Q: What is the target, and what is the starting design?

A: The target is a Fido domain-containing protein from a marine sediment metagenome, and the sequence shown may be one domain of it. The binder is a minibinder of 94 residues.

Target sequence: MDVNAFVRKEVSNQGFDLNTVVGQERVEWMNQAWGYAVLHADEKPTIHDVLELGWLVERELNSCGFRACNVEVGGRHCPHFSAVDSMMKALFRRMGDLAPLEFYYQFEVIHPFLDGNGRVGKVLLCWLLGTLDDPEMPSDLFGSGVP

Starting binder sequence: MDLEERVEERSREIAERIIERVAEEHGYDPEDIRSKVDEIFVFWFPGLNGPEFFIGFKSKDDELDDLLLDAAEEAIERGEFSEEDRELFARYYQ

The two are predicted to dock like this:
């Protein structure tokens, strides 16, 4: 799939109206996150890279890094905000032992940001798969739950 | 005992096991570790290939955090947590 088409589809799936200034802004921000990933794609992503991606897709909500409050996704409680740093460390230590799709799924269960987790997660998935130049949308692994 | 109390009790038992192991293996006083650990959590959620068990620590010392995470990961890999643990935490976090 074309990268711009993938990004527009993801931003639309996240509930933004692409015919608005805000929607176009989110497309632009996610394209910049994609560009960041392409620039660093010779290496595996790090937690620093995730923090950069989070900010790139949501400049205001993610400006201080990982979330500092509790959230729910699809009616499920996400991990307590104070656990996020530790859980992200644990996930990244296992990156070499997990299939990319399993890593993506666990990233989304942790849900480390106030917003943009679906967008960041899909960048990370394509980075780990080596498909940043020809991405495919993952199947809906979360049922009624979102990312 | 209700579900929340059972989860809290079992989480404390798991945390103590990991702390004691790190203390013994790395020459810490267990009480020193306890005084530095701000928060402990035990989390169990569905994974693509079955339920996943996470044990996390937040402390005042990054090196200590890494040691605690290593010990927790080893305990999980050794199969130190039962089907009863899985069911308990799965009900609480679903």

Q: How does the starting design sit on the target?

A: It lies mainly across target helices, with three parts of the binder doing the work. Strand 1 places F41 on the target's A83 and S86, and F43 on P79 and M87, while E39 hydrogen-bonds to S82. On strand 2, F54 covers the target's M87, A90 and Q106, and the backbone of F57 hydrogen-bonds to S86. In the loop between the strands, F45 rests on the target's M87, Q106 and V109, and L48 fills a pocket formed by L101, E102, Y105 and L141. The backbones of P46 and L48 add hydrogen bonds to Y105 and E102. E52, also in this loop, pairs with the target's R94 but lies close to the acidic E102. Helix 3 brings negative charge to a basic patch: D70 and E73 both form salt bridges with the target's R93, while L69 lies along K89.

Q: How are the outcomes known?

A: Each verdict on affinity comes from judging the interface in a predicted structure, so shapes and outcomes alike are computed, not measured. Each step is compared with the parent, the best design so far.

**Step 1: E73A**

Q: What does the mutation E73A do on helix 3, where it swaps an acid for a small, neutral side chain?

A: The predicted effect is neutral, and the parent stays. E73 forms a salt bridge with the target's R93, and A73 has no steady contact. The loss is probably tolerable because the binder's D70 also pairs with R93.

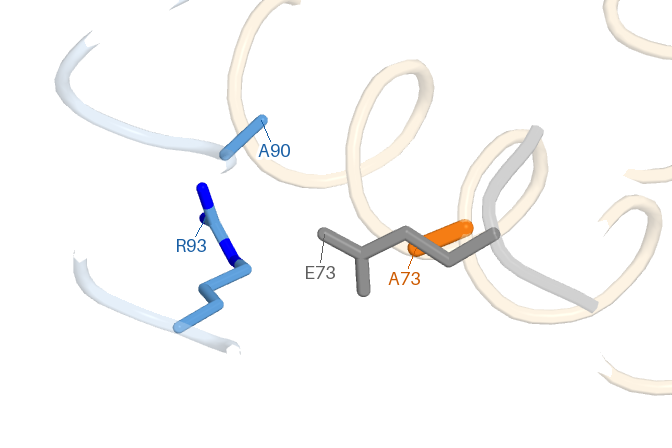
Close-up of E73A, old side chain gray and new one orange, with the target's A90 and R93 in blue. Here and below, any dashes link polar atoms that lie close in one sampled model; the text counts only contacts that most of the models share.

**Step 2: D62A**

Q: What follows from D62A, which removes an acid elsewhere on helix 3?

A: This mutation is expected to reduce affinity, so the parent is kept. D62 comes only loosely near the target's K89, and the variant has no reliable predicted placement to compare. Losing a negative charge that faces a lysine may contribute, though so slight a contact doesn't fully explain the result.

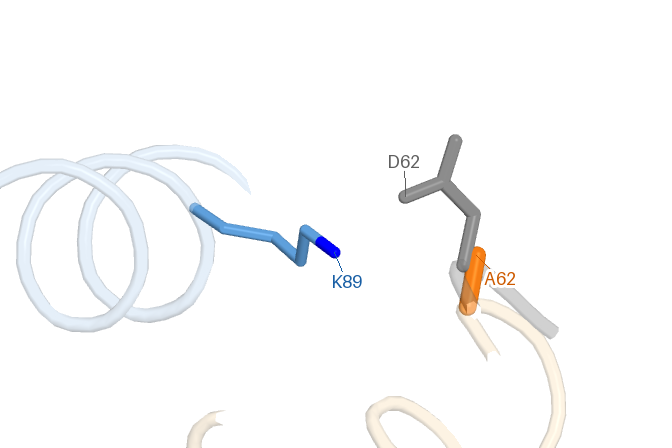
Close-up of D62A beside the target's K89.

**Step 3: F41L**

Q: On strand 1, can the smaller, non-aromatic leucine of F41L stand in for phenylalanine?

A: F41L is computed to be unfavorable, and the parent remains in place. F41 lies against the target's A83 and S86. No dependable pose is predicted for L41, so its own contacts are unknown. A plausible reason is that leucine, being smaller and lacking the flat ring, covers this helix surface less well.

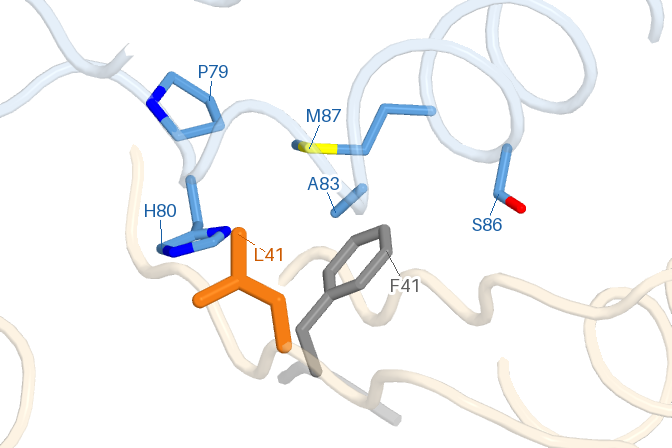
Close-up of F41L with the target's P79, H80, A83, S86 and M87.

**Step 4: D65L**

Q: How does helix 3 fare when D65L trades an acid for a greasy side chain?

A: The predicted effect is negative, and the design is not carried forward. D65 sits at the edge of contact with the target's K89, and the placement of the variant is uncertain. Leucine cannot offer the lysine an opposite charge, which may be part of the cost.

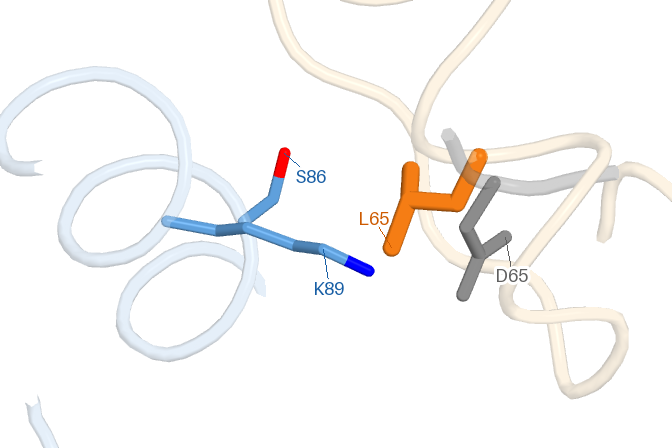
Close-up of D65L with the target's S86 and K89.

**Step 5: G47T**

Q: What does G47T change in the loop between the strands, where glycine gains a small, branched, polar side chain?

A: It is expected to enhance affinity, and G47T becomes the new parent. G47 only grazes the target's E102 and Y105, and T47 grazes those two plus Q106. Other contacts shift as well: F45 reaches I110, P46 settles on V109, and D66 forms a salt bridge with K89, while F43 leaves P79 and E52 loses its salt bridge with R94. The direct gain is small, so the benefit may come partly from a less flexible loop, since threonine restricts the backbone more than glycine does.

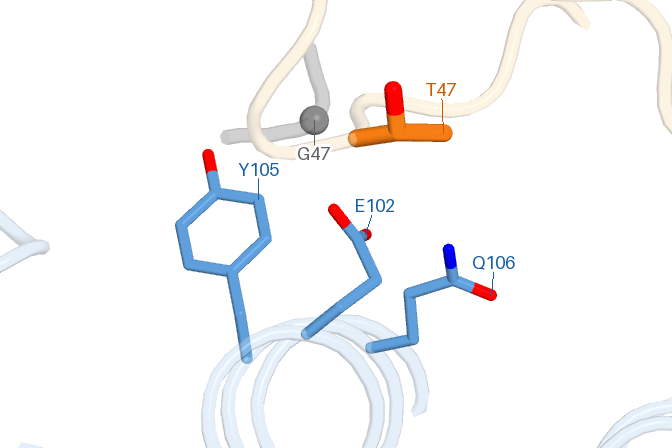
Close-up of G47T with the target's E102, Y105 and Q106.

**Step 6: E39M, L48Y, F54W**

Q: What happens when E39M on strand 1, L48Y in the loop and F54W on strand 2 are made together?

A: The combination is computed to be strongly unfavorable, and the parent stays. In the parent, E39 hydrogen-bonds to the target's S82, L48 fills the pocket of L101, E102, Y105 and L141, and F54 covers M87 and A90. The variant has no trustworthy pose. Methionine cannot replace the acid's hydrogen bond, and the two larger aromatics may not fit where L48 and F54 sit, but the step cannot say which mutation does the damage.

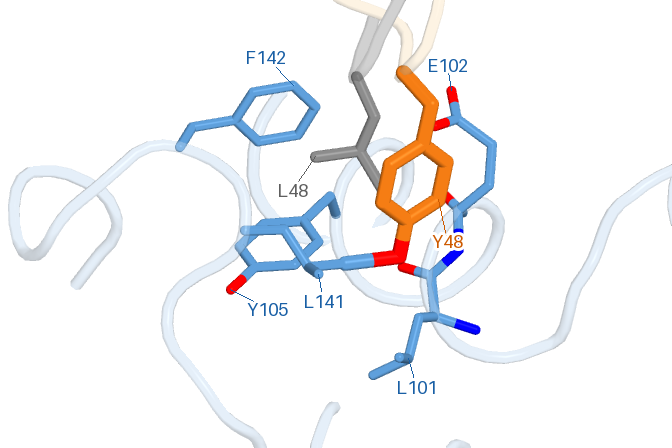
Close-up of L48Y with the target's L101, E102, Y105, L141 and F142.

**Step 7: L48N, F54R, K58R**

Q: And if L48N and F54R bring polarity and charge to those two positions, alongside the conservative K58R on strand 2?

A: A large loss of affinity is predicted, and the parent is kept. L48 and F54 make the same greasy contacts as before, while K58 merely approaches the target's S82. Again the variant's placement is unreliable. Putting a polar and a charged side chain against largely nonpolar surfaces is the likely problem, although the three mutations are not separated.

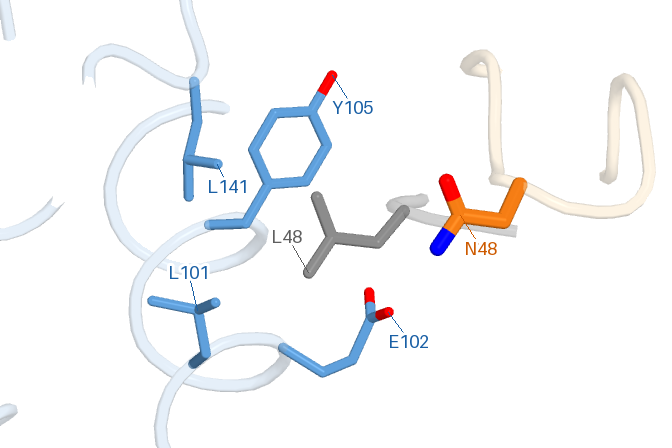
Close-up of L48N, laid onto the earlier design's pose, with the target's L101, E102, Y105 and L141.

**Step 8: E52R**

Q: What does E52R do in the loop, where it reverses a charge close to both a basic and an acidic target residue?

A: It is computed to be highly favorable, and E52R joins the parent. E52 has no steady contact in that parent. R52 lies along the target's R94 despite the like charge. Nearby, T47 now rests on Q106, N49 hydrogen-bonds to E102, and E73 touches A90, while F41 loses S86 and F45 loses I110. The contact with R94 alone doesn't explain so large a gain; removing a negative charge from the neighborhood of the target's E102 may help.

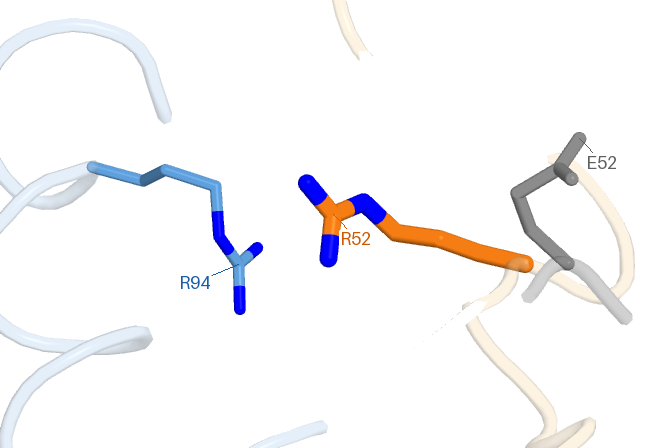
Close-up of E52R with the target's R94.

**Step 9: I55V**

Q: Does I55V, a slight trimming of a greasy side chain on strand 2, matter?

A: Essentially no change is predicted, and the parent stays as it is. Neither I55 nor V55 has a steady contact with the target, and the two side chains are much alike. The only shift is that D70 now also lies against the target's R93.

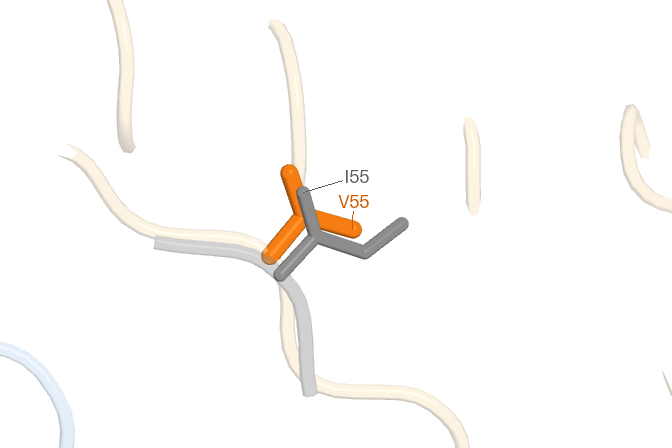
Close-up of I55V, with no target residue close enough to be drawn.

**Step 10: F43L, R52E, L69F**

Q: What is the joint result of F43L on strand 1, R52E in the loop and L69F on helix 3?

A: The three together are expected to reduce affinity greatly, so none is kept. F43 touches the target's A83 and M87, but L43 keeps only M87. R52 gives up its contact with R94, and E52 finds nothing steady. L69 lies on K89 and A90, whereas F69 shifts to A90 and R93. T47 also loses Q106, N49 loses its hydrogen bond to E102, and F54 loses S86. New contacts from F41 to S86, F45 to I110 and D66 to R93 don't make up for this. Undoing the favorable charge change at position 52 probably hurts, but the shares of the other two are unknown.

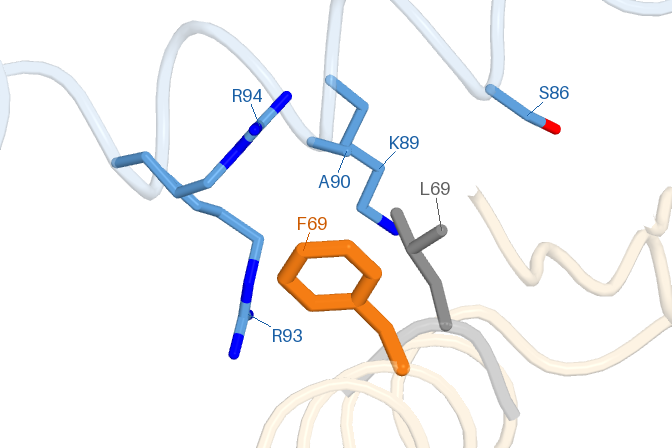
Close-up of L69F with the target's S86, K89, A90, R93 and R94.

**Step 11: N49Y, F57S, E73W**

Q: How do N49Y in the loop, F57S on strand 2 and E73W on helix 3 fare as a set?

A: The set is computed to be strongly unfavorable, and the parent remains. N49 hydrogen-bonds to the target's E102 through both backbone and side chain, F57 lies loosely near S86, and E73 pairs with R94 while touching A90 and R93. No reliable pose exists for the variant. Tryptophan cannot supply the negative charge that E73 offers these arginines, but the blame cannot be divided among the three.

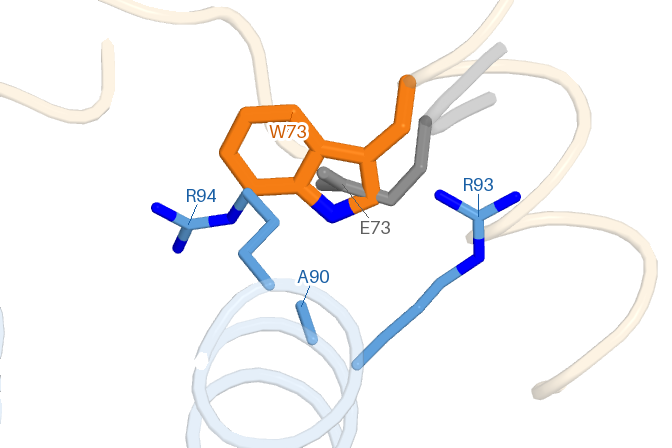
Close-up of E73W, laid onto the earlier design's pose, with the target's A90, R93 and R94.

**Step 12: D2S**

Q: What does D2S do near the start of the chain, where it replaces an acid with a small polar residue?

A: The predicted effect is about nil, and the parent is unchanged. Neither D2 nor S2 steadily touches the target, which fits the result.

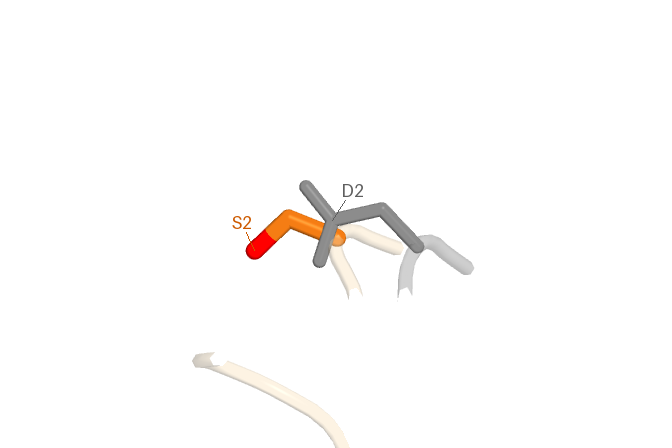
Close-up of D2S, with no target residue close enough to be drawn.

**Step 13: F54L**

Q: Can leucine do the job of phenylalanine on strand 2, as F54L tests on its own?

A: F54L is expected to reduce affinity by a wide margin, and the parent is kept. F54 covers the target's S86, M87 and A90, and L54 holds only M87. Elsewhere, F43 loses A83, N49 loses its hydrogen bond to E102, and E73 loses A90, against one gain, F45 on I110. The smaller side chain probably leaves part of the helix surface uncovered.

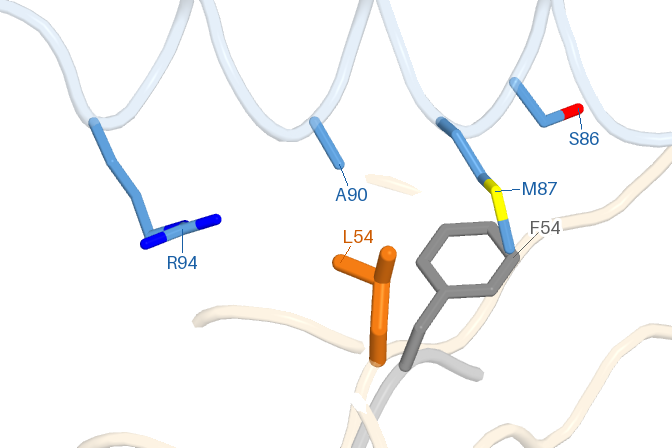
Close-up of F54L with the target's S86, M87, A90 and R94.

**Step 14: H26Y, F45P, S59I**

Q: What comes of H26Y on helix 1, F45P in the loop and S59I in another loop, made together?

A: The predicted effect is positive, and all three mutations enter the parent. Positions 26 and 59 have no steady target contact before or after. F45 rests on the target's M87, Q106 and V109, while P45 only skims M87 and V109. F41 regains S86 and D65 forms a salt bridge with K89, though E73 loses A90. The contacts don't show which mutation helps; proline may stiffen the loop.

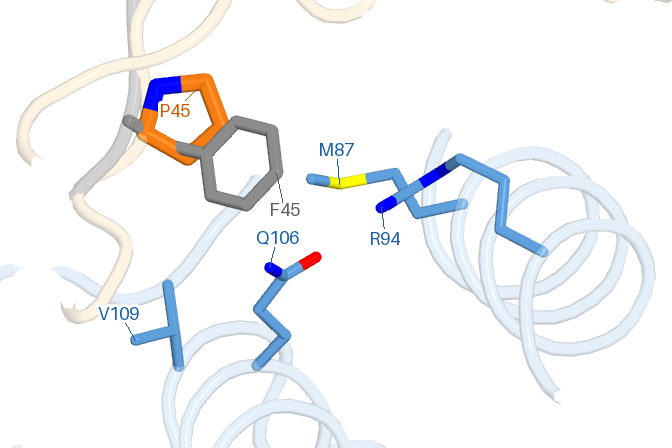
Close-up of F45P with the target's M87, R94, Q106 and V109.

**Step 15: F54A**

Q: What if F54A cuts the strand 2 side chain down to a single methyl group?

A: This is computed to be very unfavorable, and the parent stays. F54 covers the target's S86, M87 and A90, and A54 scarcely reaches M87. E39 loses its hydrogen bond to S82, F41 loses S86, and N49 loses E102. The F57 backbone gains a hydrogen bond to S86, but that is no match for the greasy surface apparently lost.

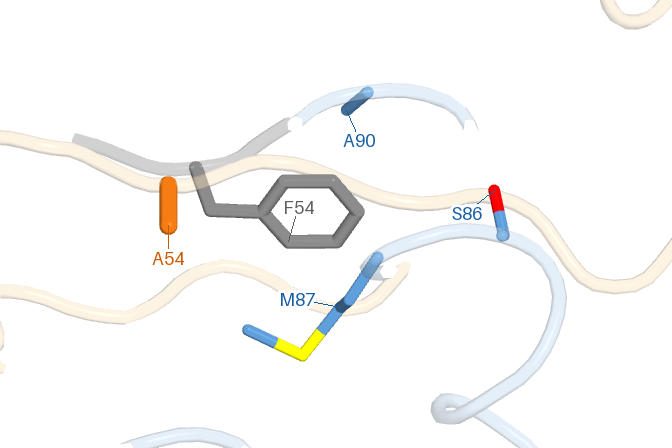
Close-up of F54A with the target's S86, M87 and A90.

**Step 16: T47G**

Q: What does T47G do, returning the loop position to glycine in the current parent?

A: Affinity is predicted to drop sharply, and T47 is retained. T47 rests on the target's Q106, while G47 only brushes E102, Y105 and Q106. N49 again loses its hydrogen bond to E102. The P46 backbone gains a hydrogen bond to Q106, and Y93 gains contacts with H77 and C78, without rescuing the design. Glycine has no side chain to lay on Q106, and it probably loosens the loop.

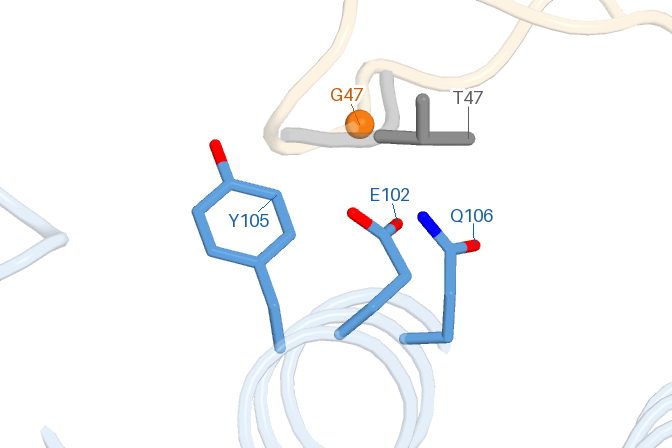
Close-up of T47G with the target's E102, Y105 and Q106.

Q: Which design is the overall best?

A: It is the parent from step 14, carrying G47T, E52R, H26Y, F45P and S59I. Its predicted advantage over the starting design is large, and its modelled interface is confident.

Final binder sequence: MDLEERVEERSREIAERIIERVAEEYGYDPEDIRSKVDEIFVFWPPTLNGPRFFIGFKIKDDELDDLLLDAAEEAIERGEFSEEDRELFARYYQ

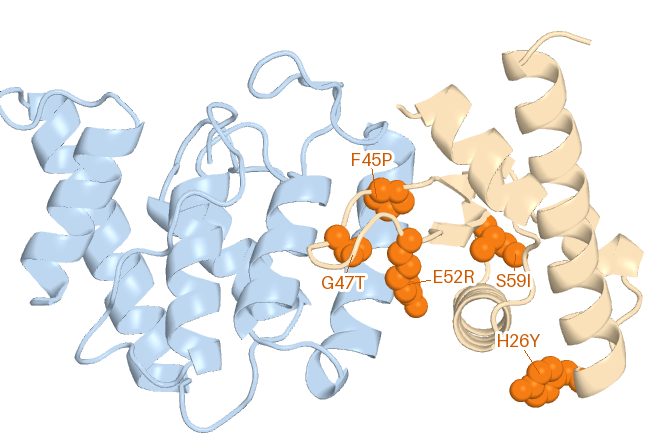
The whole final complex, target pale blue and binder pale orange, with the side chains that differ from the start shown as orange spheres.

Q: What does this target want from a binder?

A: The predictions favor aromatic side chains on the strands. F54 is the clearest case, since leucine and alanine each fail there alone, and F41 also outdoes leucine. F43 touches the target's A83 and M87, but it is tested only in company.

In the loop, they favor threonine over glycine at 47, in both directions, and arginine over glutamate at 52. L48 suits its mostly greasy pocket, and tyrosine or asparagine there appears only in failing combinations. N49 is worth keeping for its hydrogen bond to the target's E102, which disappears in several of the poorer variants. Proline at 45 is acceptable in the company of H26Y and S59I, but its own effect is unknown.

Helix 3 should stay acidic where it faces the target's K89, R93 and R94. D65 and D66 pair with K89 in the final model, D70 with R93, and E73 with R94. Losing D62 or D65 is predicted to hurt, while E73 proves dispensable in the starting design.

What to avoid, then, is shrinking F41 or F54, restoring glycine at 47, or stripping acids from helix 3 without a test. Positions away from the target, such as 2 and 55, tolerate the mild changes tried.